# Antibody design against a dihydrofolate reductase family protein from Micrococcales

The target is a dihydrofolate reductase family protein, possibly one domain of it. No binding has been measured here: structures and outcomes alike are computed predictions.

The site poses a problem of mixed charge. Several arginines stand close together, acidic residues lie among and beside them, and a short stretch of threonine, leucine, proline and cysteine offers little charge at all. A binder must answer the positive charges without repelling the negative ones, and still cover the neutral ground between them. The binder is an antibody Fv, numbered sequentially along each chain.

Target sequence: MAALVYVNNMSLDGFIEDPSGAPDFFPVDEEVFASHTELLEGASTFLYGRRLYEAMAVWETDPALAAQSAPMARFAAAWQAADKIVCSRTLTTVPTVRTRIEPCFDPAAVRELKAMADGPIIIGGADLAAQALDAGLVDECLLYIVPVH

Starting design: VH: EVQLQESGPSLVKPSQTLSLTCSVTGDSVASGHWSWIRKFPGNKLEYMGYISSSGSTKYHPSLKSRISITRDTSKNQYYLQLNSVTTEDTATYYCASAGGDVWGAGTTVTVSS VL: DIVLTQSPATLSVTPGDSVSLSCRASQSVYDDLHWYQQKSHESPRLLIKYATRLQSGIPSRFSGSGSGTDFTLSINSVETEDFGMYFCQQDDIFPLTFGGGTKLEIK

Structure prediction before any mutation:
Amino acid sequence: MAALVYVNNMSLDGFIEDPSGAPDFFPVDEEVFASHTELLEGASTFLYGRRLYEAMAVWETDPALAAQSAPMARFAAAWQAADKIVCSRTLTTVPTVRTRIEPCFDPAAVRELKAMADGPIIIGGADLAAQALDAGLVDECLLYIVPVH
Amino acid sequence: EVQLQESGPSLVKPSQTLSLTCSVTGDSVASGHWSWIRKFPGNKLEYMGYISSSGSTKYHPSLKSRISITRDTSKNQYYLQLNSVTTEDTATYYCASAGGDVWGAGTTVTVSS
Amino acid sequence: DIVLTQSPATLSVTPGDSVSLSCRASQSVYDDLHWYQQKSHESPRLLIKYATRLQSGIPSRFSGSGSGTDFTLSINSVETEDFGMYFCQQDDIFPLTFGGGTKLEIK
């Protein structure tokens, strides 16, 4: 049974919630960035709310972002390789491959996903994670500490 | 082009069950997410609930004890059942896609003895 | 439940005027706020999704702004077909809720 891993999205939110396109917004510590990339490379599925999904989708929809460096290209490739499930009632289309939309968090569907998946499932977004915690589905929590500038 | 059409009674007596049908054309009920919304006299809108492509449902808490939304994928229809109605359930009922892109024309239901 | 308060309740204007309609949420809904138009004897029509995203087929004189708790629908140079009811709707926390509406009417 695959692990459901909650990643504290404060570091991702701080990075993603300002999508003005500034390349320096990404964490400056290359070791922390490589750690994020390894997490994504090991994962089978990302489970997102709409806002976090759209913030992360630039790793597929903006090729210029990935082209800025080899570490960023590796991160983009890792993100693109996983299946994405977006929980949204109102989103009708998505611009990324391997992506499907579900209107809500469904504990039974997630239990089935954990039974079938070939690697860890990463869940992001505080509201979605709270629902998964309430259902007893979260196996690990990863805390990212982002340097304040 | 996706189209939605409500059908059902225009008059229901108090304490009875209100049953409405939404017929969907131009898309599959099985692959979409579908909702019921009602508009009371005085222009107040209430989101009653939805049924997802997986068949999962979610209902407004005030209606949870008496509402049911179901579907029949072979007929390409989905349904509203509201039990134990009162005059306060008098409204225009709409079926709609969950994203709000497509709405039926609406059907006015009066609850009166 | 998240309460959406729309103001003004009625707005009387002459065609060609530019107007702004307000929607205020009782708590943050981020950008999960949508705008609908409903004319007499018609079903609602989605104008704006996610506070700012103009829907296909909606004239460019409509625009949306805001995030969090305060949202605005703007109509630049109102046309005669624009008269009717306007509703905001939040999609952040279930139950999904609508504002009480603003009636846009001819002066």
């Amino acid at each position: 049974m695959a692990a459901l891993v909650y990643v504290n999205n404060m570091s991702l939110d701080g990075f993603i919630e300002d999508p003005s396109g500034a390349p320096d917004f990404f964490p400056v510590d290359e070791e922390v960035f490589a750690s994020h990339t390894e997490l994504l490379e090991g994962a089978s599925t990302f489970l997102y709310g709409r806002r976090l999904y759209e913030a992360m989708a630039v790793w597929e929809t903006d090729p210029a972002l990935a082209a800025q460096s080899a570490p960023m290209a590796r991160f983009a490739a890792a993100w693109q390789a996983a299946d994405k499930i977006v929980c949204s009632r109102t989103l009708t289309t998505v611009p990324t491959v391997r992506t499907r939309i579900e209107p809500c968090f469904d504990p039974a569907a997630v239990r089935e996903l954990k039974a079938m998946a070939d690697g860890p499932i990463i869940i992001g977004g505080a509201d979605l994670a709270a629902q998964a915690l309430d259902a007893g589905l979260v196996d690990e929590c990863l805390l990212y500490i982002v340097p304040v500038h | 082009e996706v189209q939605l059409q409500e059908s059902g009674p225009s008059l229901v007596k108090p304490s009875q069950t209100l049953s409405l049908t939404c017929s969907v054309t131009g898309d599959s009920v099985a692959s979409g997410h579908w909702s019921w919304i009602r508009k009371f006299p005085g222009n107040k809108l209430e989101y009653m609930g939805y049924i997802s492509s997986s068949g999962s449902t979610k209902y407004h808490p005030s209606l949870k004890s008496r509402i049911s939304i179901t579907r029949d994928t072979s007929k390409n229809q989905y349904y509203l059942q509201l039990n134990s109605v009162t005059t306060e359930d008098t409204a225009t009922y709409y079926c709609a896609s969950a994203g709000g892109d497509v709405w039926g024309a609406g059907t006015t239901v009066t609850v009166s003895s | 439940d998240i309460v959406l308060t729309q103001s003004p309740a009625t707005l009387s204007v002459t065609p060609g005027d530019s107007v702004s309609l307000s929607c205020r949420a009782s708590q943050s809904v981020y950008d999960d706020l949508h705008w609908y138009q409903q004319k007499s004897h018609e079903s609602p029509r989605l104008l704006i999704k996610y506070a700012t995203r103009l829907q296909s087929g909606i004239p460019s004189r409509f625009s949306g702004s805001g995030s969090g708790t305060d949202f605005t629908l703007s109509i630049n140079s109102v046309e005669t077909e624009d008269f009717g009811m306007y509703f905001c709707q939040q999609d952040d926390i279930f139950p999904l809720t609508f504002g009480g509406g603003t009636k846009l009417e001819i002066k």

## 1. Heavy-chain H33R + light-chain Y30F + Y50I + D91E

In the working design, heavy-chain His33 (CDR-H1) packed on target Pro103 and light-chain Tyr30 (CDR-L1) on target Arg51. Light-chain Tyr50 (CDR-L2) packed on target Arg50 and Thr90 and hydrogen-bonded to Thr90 and the Leu91 backbone. Light-chain Asp91 (CDR-L3) formed a salt bridge with target Arg89 and a hydrogen bond to Thr90.

This variant is predicted to weaken binding greatly, and the working design stayed as it was. The model found no placement it could trust, so new contacts cannot be read. One likely cost is at position 50, where isoleucine's side chain cannot hydrogen-bond.

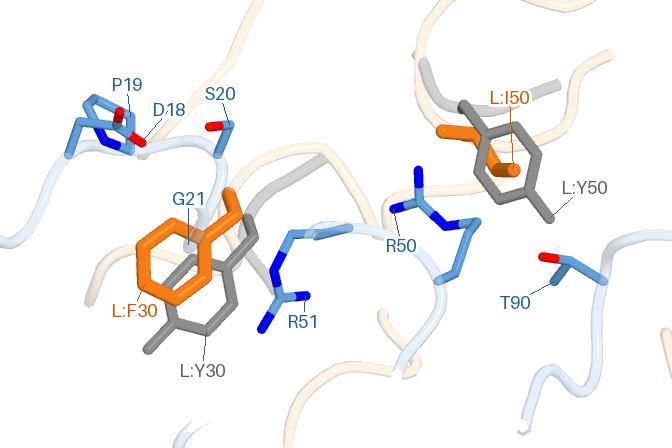
Light-chain Y50I and Y30F near target Arg50, Arg51 and Thr90, with the old side chains gray, the new ones orange and the target's residues blue. Each close-up shows one of several predicted models, with close polar atoms joined by dashes; the text follows the consensus of the predictions, so the two can differ.

## 2. Heavy-chain Y50H + light-chain D31G + Y50E + R53S

Heavy-chain Tyr50 (CDR-H2) packed on target Arg89. Light-chain Asp31 (CDR-L1) paired with target Arg50, while light-chain Arg53 (CDR-L2) bridged to target Glu54 despite sitting near the like-charged Arg50. Light-chain Tyr50 was substituted again, this time with an acid.

Computed binding goes down by a wide margin, and nothing was carried forward. Again the pose was unreliable. Glycine has no charge to offer Arg50, which may be part of the loss, but the four substitutions cannot be separated.

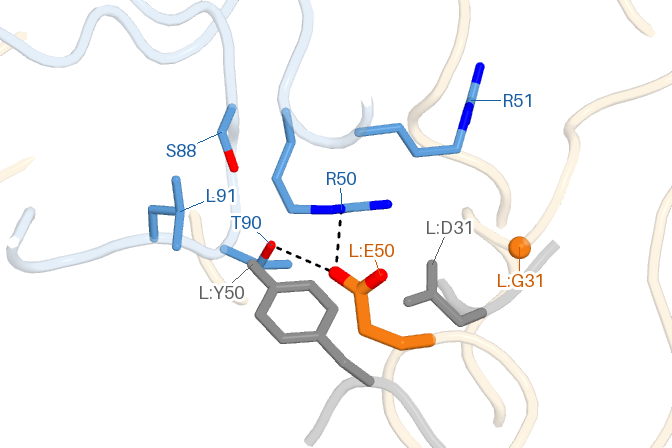
Light-chain Y50E and D31G near target Arg50, Arg51, Thr90 and Leu91.

## 3. Heavy-chain H33W + D101S

His33 packed on target Pro103; heavy-chain Asp101 (CDR-H3) made only marginal contact with target Thr92.

Predicted binding is much reduced, and the working design was kept. With no dependable pose, the contacts do not explain the result. Tryptophan is far bulkier than histidine, so crowding near Pro103 is a possibility.

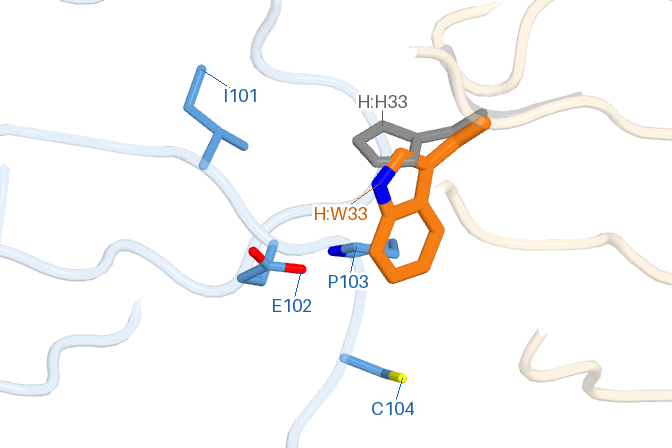
Heavy-chain H33W near target Glu102, Pro103 and Cys104, with the variant laid onto the earlier design's pose.

## 4. Heavy-chain S56H + light-chain Y50P

Heavy-chain Ser56 (CDR-H2) had no lasting contact with the target. Light-chain Tyr50 held the same packing and hydrogen bonds around target Arg50, Thr90 and Leu91 as before.

The variant is predicted to impair binding severely, so neither substitution was kept. The model did not settle on a credible arrangement. Proline has neither tyrosine's aromatic ring nor its hydroxyl, a plausible reason for the drop, though His56 changed too.

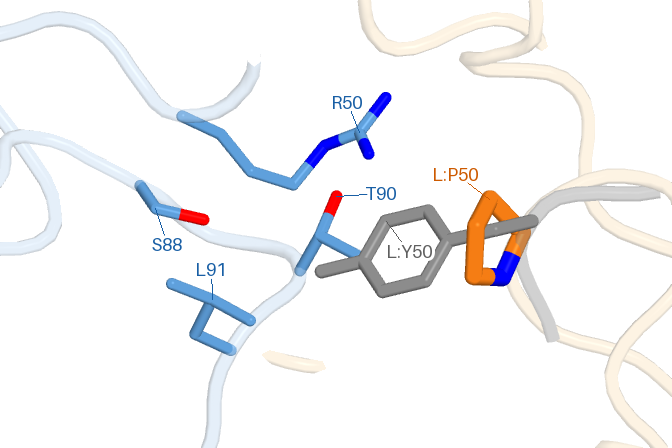
Light-chain Y50P near target Arg50, Ser88, Thr90 and Leu91.

## 5. Heavy-chain Y50V + A98K

Heavy-chain Tyr50 packed on target Arg89, which heavy-chain Ala98 (CDR-H3) only grazed.

Predicted binding is essentially unchanged, and the working design stayed in place. Val50 packed on target Pro103 instead, and Lys98 made slight contact with Arg89 and Thr92. Elsewhere, heavy-chain His33 gained a hydrogen bond to the Arg89 backbone and Ser56 packed on target Asp106, but heavy-chain Lys58 now lay near Arg89. That like charge may have offset the gains.

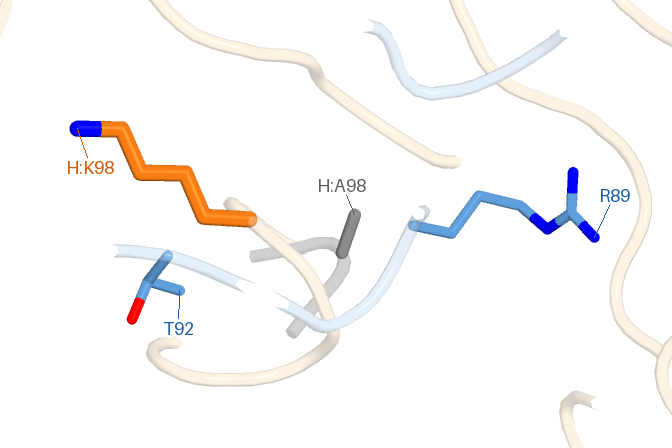
Heavy-chain A98K near target Arg89 and Thr92.

## 6. Heavy-chain A98L + G99V + light-chain D92Y

Heavy-chain Ala98 and Gly99, neighbors in CDR-H3, made only slight contact with target Arg89, and Gly99 also with Thr90. Light-chain Asp92 (CDR-L3) formed a salt bridge with target Arg51.

Computed binding stays level, so the working design was not replaced. Leu98 packed on Arg89, Val99 on Thr90 and Thr92, and Tyr92 on target Asp127. The added packing in CDR-H3 may have balanced the lost salt bridge.

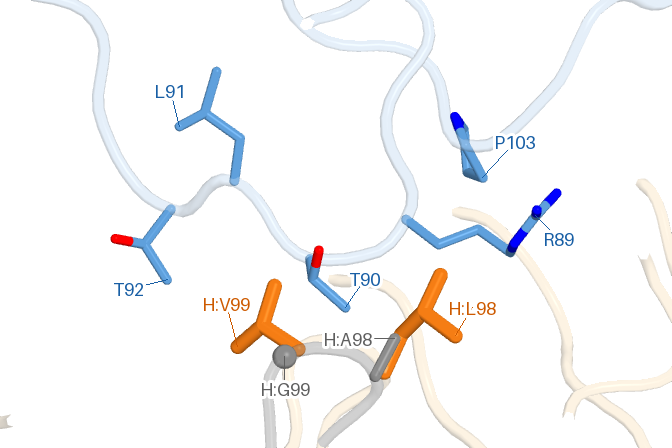
Heavy-chain G99V and A98L near target Arg89, Thr90, Thr92 and Pro103.

## 7. Heavy-chain A98F + G99N + light-chain H34Y

The same two CDR-H3 residues were substituted, along with light-chain His34 (CDR-L1), which only brushed target Thr90.

This variant is predicted to strengthen binding, and all three substitutions entered the working design. Phe98 packed on target Arg89, Pro103 and Cys104, with a backbone hydrogen bond to Arg89. Asn99 made another such bond and packed on Thr90; Tyr34 packed on and hydrogen-bonded to Thr90. Heavy-chain Ser54 also gained a hydrogen bond to target Asp106, and light-chain Tyr50 one to Ser88. Larger side chains probably covered more of the neutral surface, but their shares are unknown.

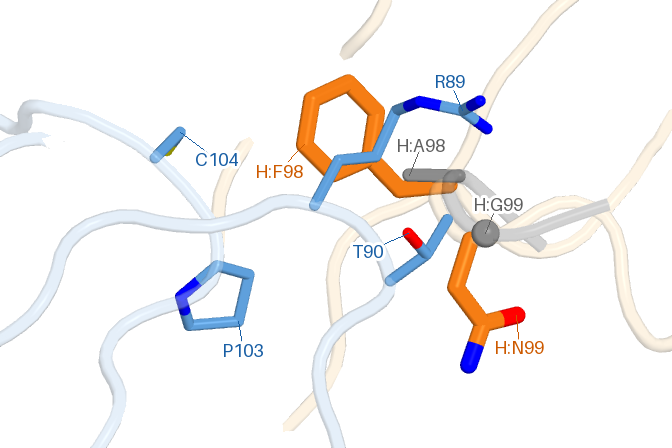
Heavy-chain A98F and G99N near target Arg89, Thr90, Pro103 and Cys104, with the old binder laid onto the new pose.

## 8. Heavy-chain G55D + F98Q

Heavy-chain Gly55 (CDR-H2) had no steady target contact. Phe98 held its packing on target Arg89, Pro103 and Cys104.

The pair is predicted to diminish binding strongly, and Gly55 and Phe98 were retained. No trustworthy pose emerged. Glutamine is polar and lacks an aromatic ring, so it is probably a poorer cover for Pro103, but Asp55 may have contributed.

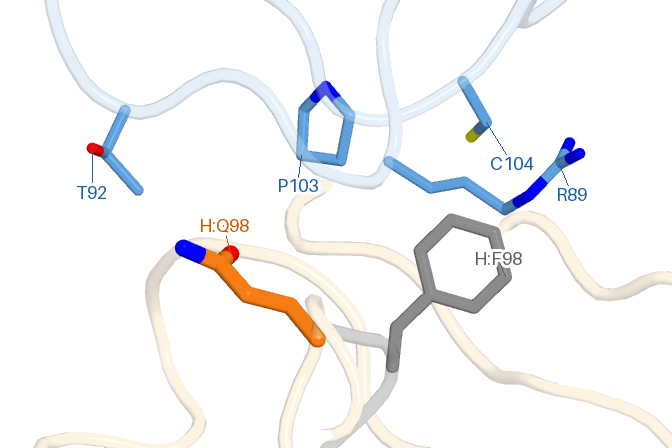
Heavy-chain F98Q near target Arg89, Thr92, Pro103 and Cys104.

## 9. Heavy-chain S54N + K58Y + light-chain Y34T + Y50H

Heavy-chain Ser54 hydrogen-bonded to target Asp106 and Lys58 to target Gln131. Light-chain Tyr34 packed on and hydrogen-bonded to Thr90, while light-chain Tyr50 spanned target Arg50, Ser88, Thr90 and Leu91.

Predicted binding is sharply reduced, leaving the working design as it was. Asn54 kept its bond to Asp106, but Tyr58 and Thr34 had no steady contact. His50 still packed on Arg50, Thr90 and Leu91, yet no longer bonded to Ser88. Threonine's small size probably cost contact at position 34.

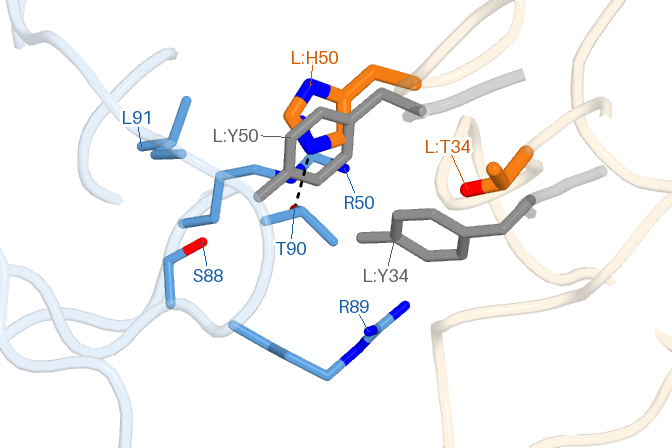
Light-chain Y50H and Y34T near target Arg50, Ser88, Thr90 and Leu91.

## 10. Heavy-chain S52Y + K58S + light-chain Y50D + L96E

Heavy-chain Ser52 (CDR-H2) lightly touched target Cys104 and Asp106, and Lys58 hydrogen-bonded to Gln131. Light-chain Leu96 (CDR-L3) packed on target Arg89; light-chain Tyr50 kept its broad set of contacts.

Computed binding goes down heavily, and none of the four was adopted. The pose could not be relied on. Although acids might seem suited to nearby arginines, aspartate lacks the aromatic surface of Tyr50, which may matter more here.

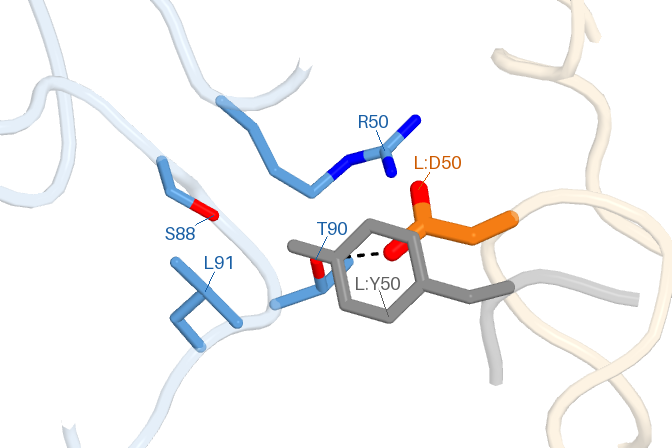
Light-chain Y50D near target Arg50, Ser88, Thr90 and Leu91.

## 11. Heavy-chain F98M + light-chain R53L

Phe98 packed on target Arg89, Pro103 and Cys104. Light-chain Arg53 had its salt bridge with target Glu54.

The variant is predicted to weaken binding by a large margin, so both original residues stayed. Met98 still packed on Arg89 and Pro103, but not Cys104, and Leu53 had no steady contact. Light-chain Tyr50 also lost its bond to Ser88. Leucine cannot replace arginine's charge beside Glu54, a likely part of the cost.

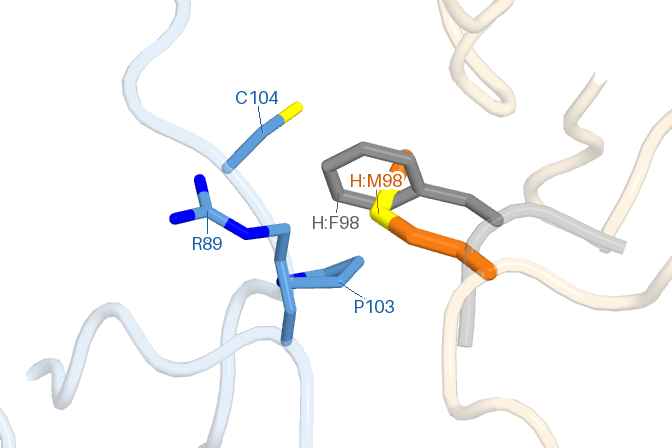
Heavy-chain F98M near target Arg89, Pro103 and Cys104.

## 12. Heavy-chain H33Y + F98T + N99G

His33 packed on target Pro103, Phe98 on Arg89, Pro103 and Cys104, and Asn99 on Thr90, with a backbone hydrogen bond to Arg89.

Predicted binding is far lower, and the working design was unchanged. The whole pose shifted. Tyr33 packed on Arg89 and Pro103, but Thr98 barely reached Arg89, and Gly99 kept only a backbone link to it. The smaller side chains at 98 and 99 probably left the neutral surface less covered.

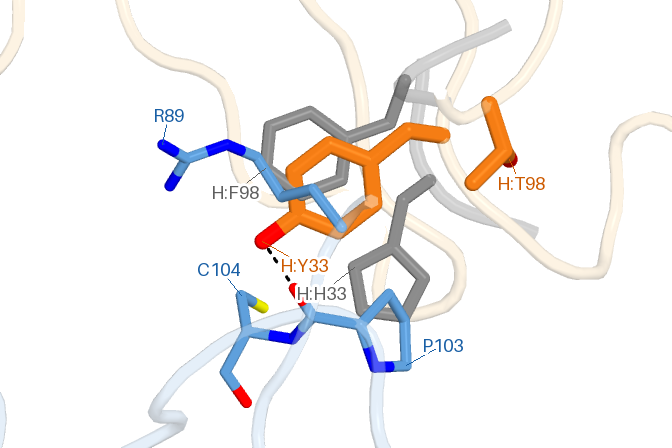
Heavy-chain H33Y and F98T near target Arg89, Pro103 and Cys104.

## 13. Heavy-chain S53R + S56G

Heavy-chain Ser53 (CDR-H2) had no steady contact. Ser56, in the same loop, hydrogen-bonded to target Asp106.

The pair is predicted to improve binding, and both substitutions were carried forward. Heavy-chain Arg53 formed a salt bridge with target Glu102, while Gly56 lost the Asp106 bond. The new charge pairing probably outweighed that loss, though the two were not tested apart.

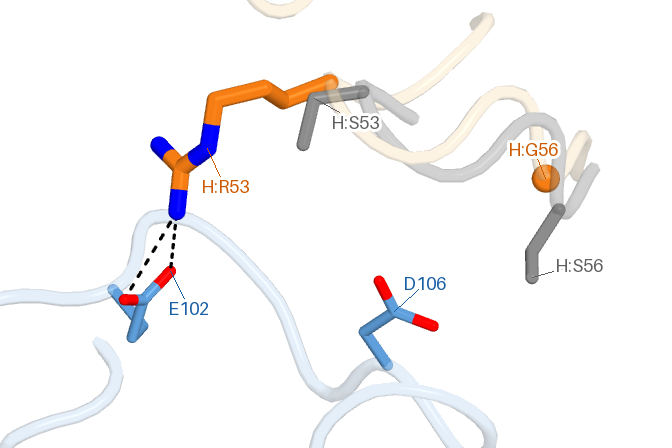
Heavy-chain S53R and S56G near target Glu102 and Asp106.

## 14. Heavy-chain N99G + light-chain Y34H

Both residues met target Thr90: Asn99 by packing, Tyr34 by packing and a hydrogen bond.

Together the substitutions are predicted to diminish binding markedly, and Asn99 and Tyr34 remained. The model gave no firm pose. Both replacements are smaller, so poorer cover over Thr90 is a reasonable guess.

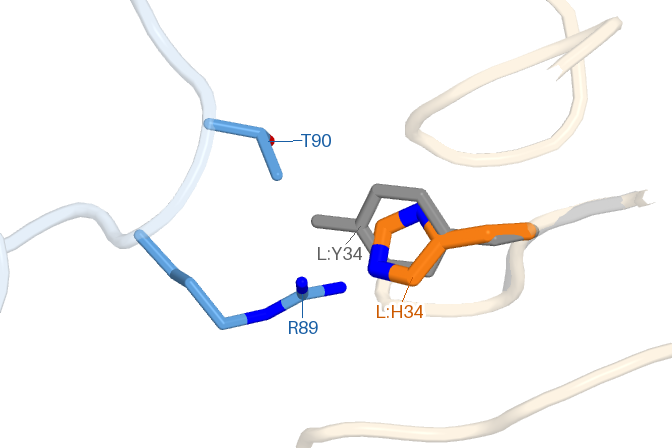
Light-chain Y34H near target Arg89 and Thr90, with the variant laid onto the earlier design's pose.

## 15. Heavy-chain S54T + light-chain K49D + Y50T

Heavy-chain Ser54 hydrogen-bonded to target Asp106. Light-chain Lys49, a framework residue beside CDR-L2, hydrogen-bonded to the Thr90 backbone. Light-chain Tyr50 packed on Arg50 and Leu91 and bonded to Ser88.

Computed binding falls steeply, and the working design held. Thr54 kept its bond and also packed on Asp106, but Asp49 had no steady contact and Thr50 barely met Arg50. Light-chain Arg53 lost its salt bridge with Glu54. The shrunken contact at position 50 is a likely contributor.

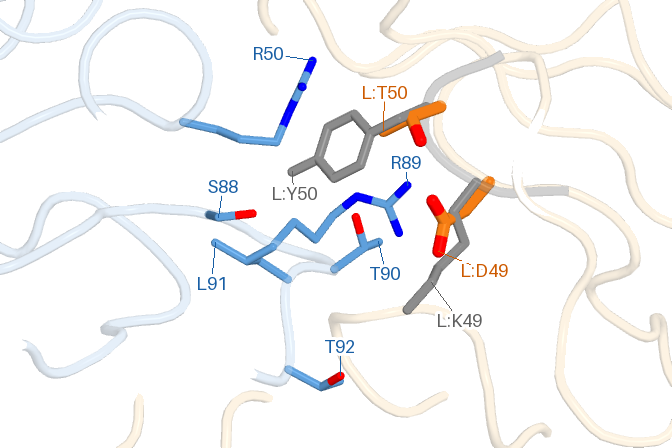
Light-chain Y50T and K49D near target Arg50, Ser88, Thr90 and Leu91.

## 16. Heavy-chain F98L + light-chain Y50T

Phe98 packed on target Arg89, Pro103 and Cys104; light-chain Tyr50 touched Arg50, Ser88 and Leu91.

This variant is predicted to impair binding badly, and neither change was kept. Leu98 preserved all of Phe98's listed partners, whereas Thr50 retained only packing on Arg50. The loss may therefore lie more with position 50, although leucine also lacks an aromatic ring.

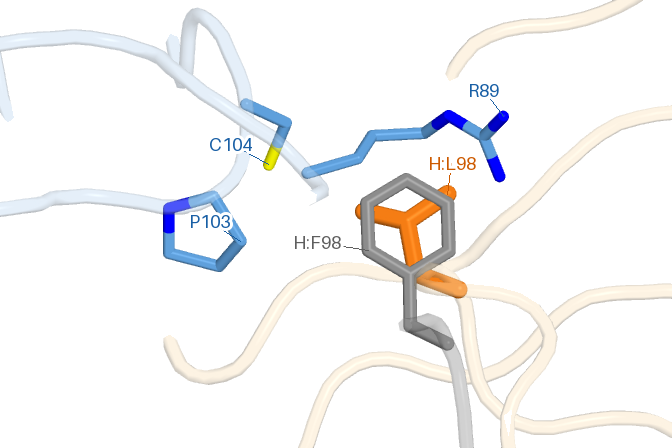
Heavy-chain F98L near target Arg89, Pro103 and Cys104.

## 17. Heavy-chain S54T + G56S + D101E + light-chain K49H

Ser54 hydrogen-bonded to target Asp106, and Lys49 to the Thr90 backbone. Gly56 and Asp101 had no steady contact.

The set is predicted to boost binding, and all four substitutions joined the working design. Thr54 kept its bond and packed on Asp106 and Ala108; Ser56 regained a bond to Asp106, as did Ser52. His49 packed on and hydrogen-bonded to Thr90, while Glu101 still touched nothing steadily. More polar contact with Asp106 probably helped, even though Tyr34 lost its hydrogen bond to Thr90.

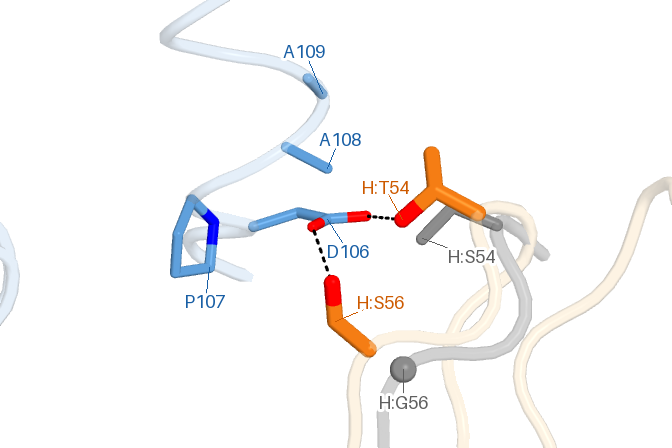
Heavy-chain S54T and G56S near target Asp106 and Ala108.

## The overall best

The design from variant 17 is the overall best, with predicted binding far stronger than the starting design's.

Final design: VH: EVQLQESGPSLVKPSQTLSLTCSVTGDSVASGHWSWIRKFPGNKLEYMGYISRTGSTKYHPSLKSRISITRDTSKNQYYLQLNSVTTEDTATYYCASFNGEVWGAGTTVTVSS VL: DIVLTQSPATLSVTPGDSVSLSCRASQSVYDDLYWYQQKSHESPRLLIHYATRLQSGIPSRFSGSGSGTDFTLSINSVETEDFGMYFCQQDDIFPLTFGGGTKLEIK

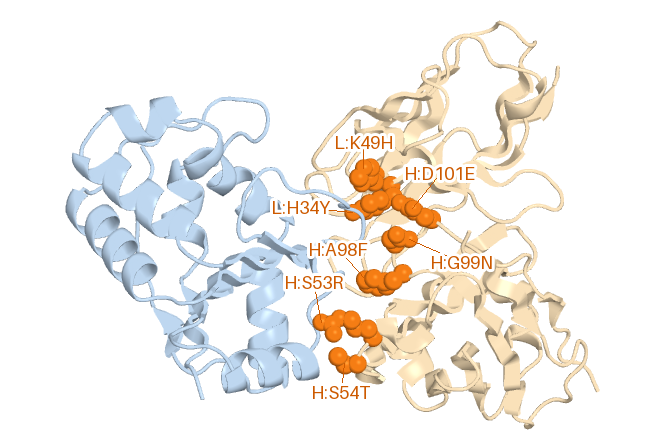
The whole final complex, with the target pale blue, the binder pale orange and the side chains that differ from the start shown as orange spheres.

## What this target wants from a binder

The predictions favor a large aromatic side chain with a hydroxyl at light-chain 50: every replacement for Tyr50 came in a losing variant, though never alone. At heavy-chain 98 they favor phenylalanine over target Arg89, Pro103 and Cys104. Leucine could make the same contacts, so contact alone does not settle that choice. Asn99 and light-chain Tyr34 suit the ground around Thr90, where smaller replacements accompanied losses.

Charge should be matched locally. Light-chain Asp31, Asp32 and Asp91 answer target arginines, light-chain Arg53 pairs with Glu54, and heavy-chain Arg53 pairs with Glu102. Asp92 looks less essential, since tyrosine there came in a variant that held level. Near Asp106, small hydroxyl side chains at heavy-chain 52, 54 and 56 fit well, although Gly56 was also tolerated alongside Arg53. Lys58 is worth keeping for Gln131, and His49 in the light chain for Thr90.

What to avoid, with the caution that combined substitutions deserve, is shrinking light-chain Tyr50 or swapping it for an acid, putting small or polar residues at heavy-chain 98, and replacing heavy-chain His33 with arginine, tryptophan or tyrosine.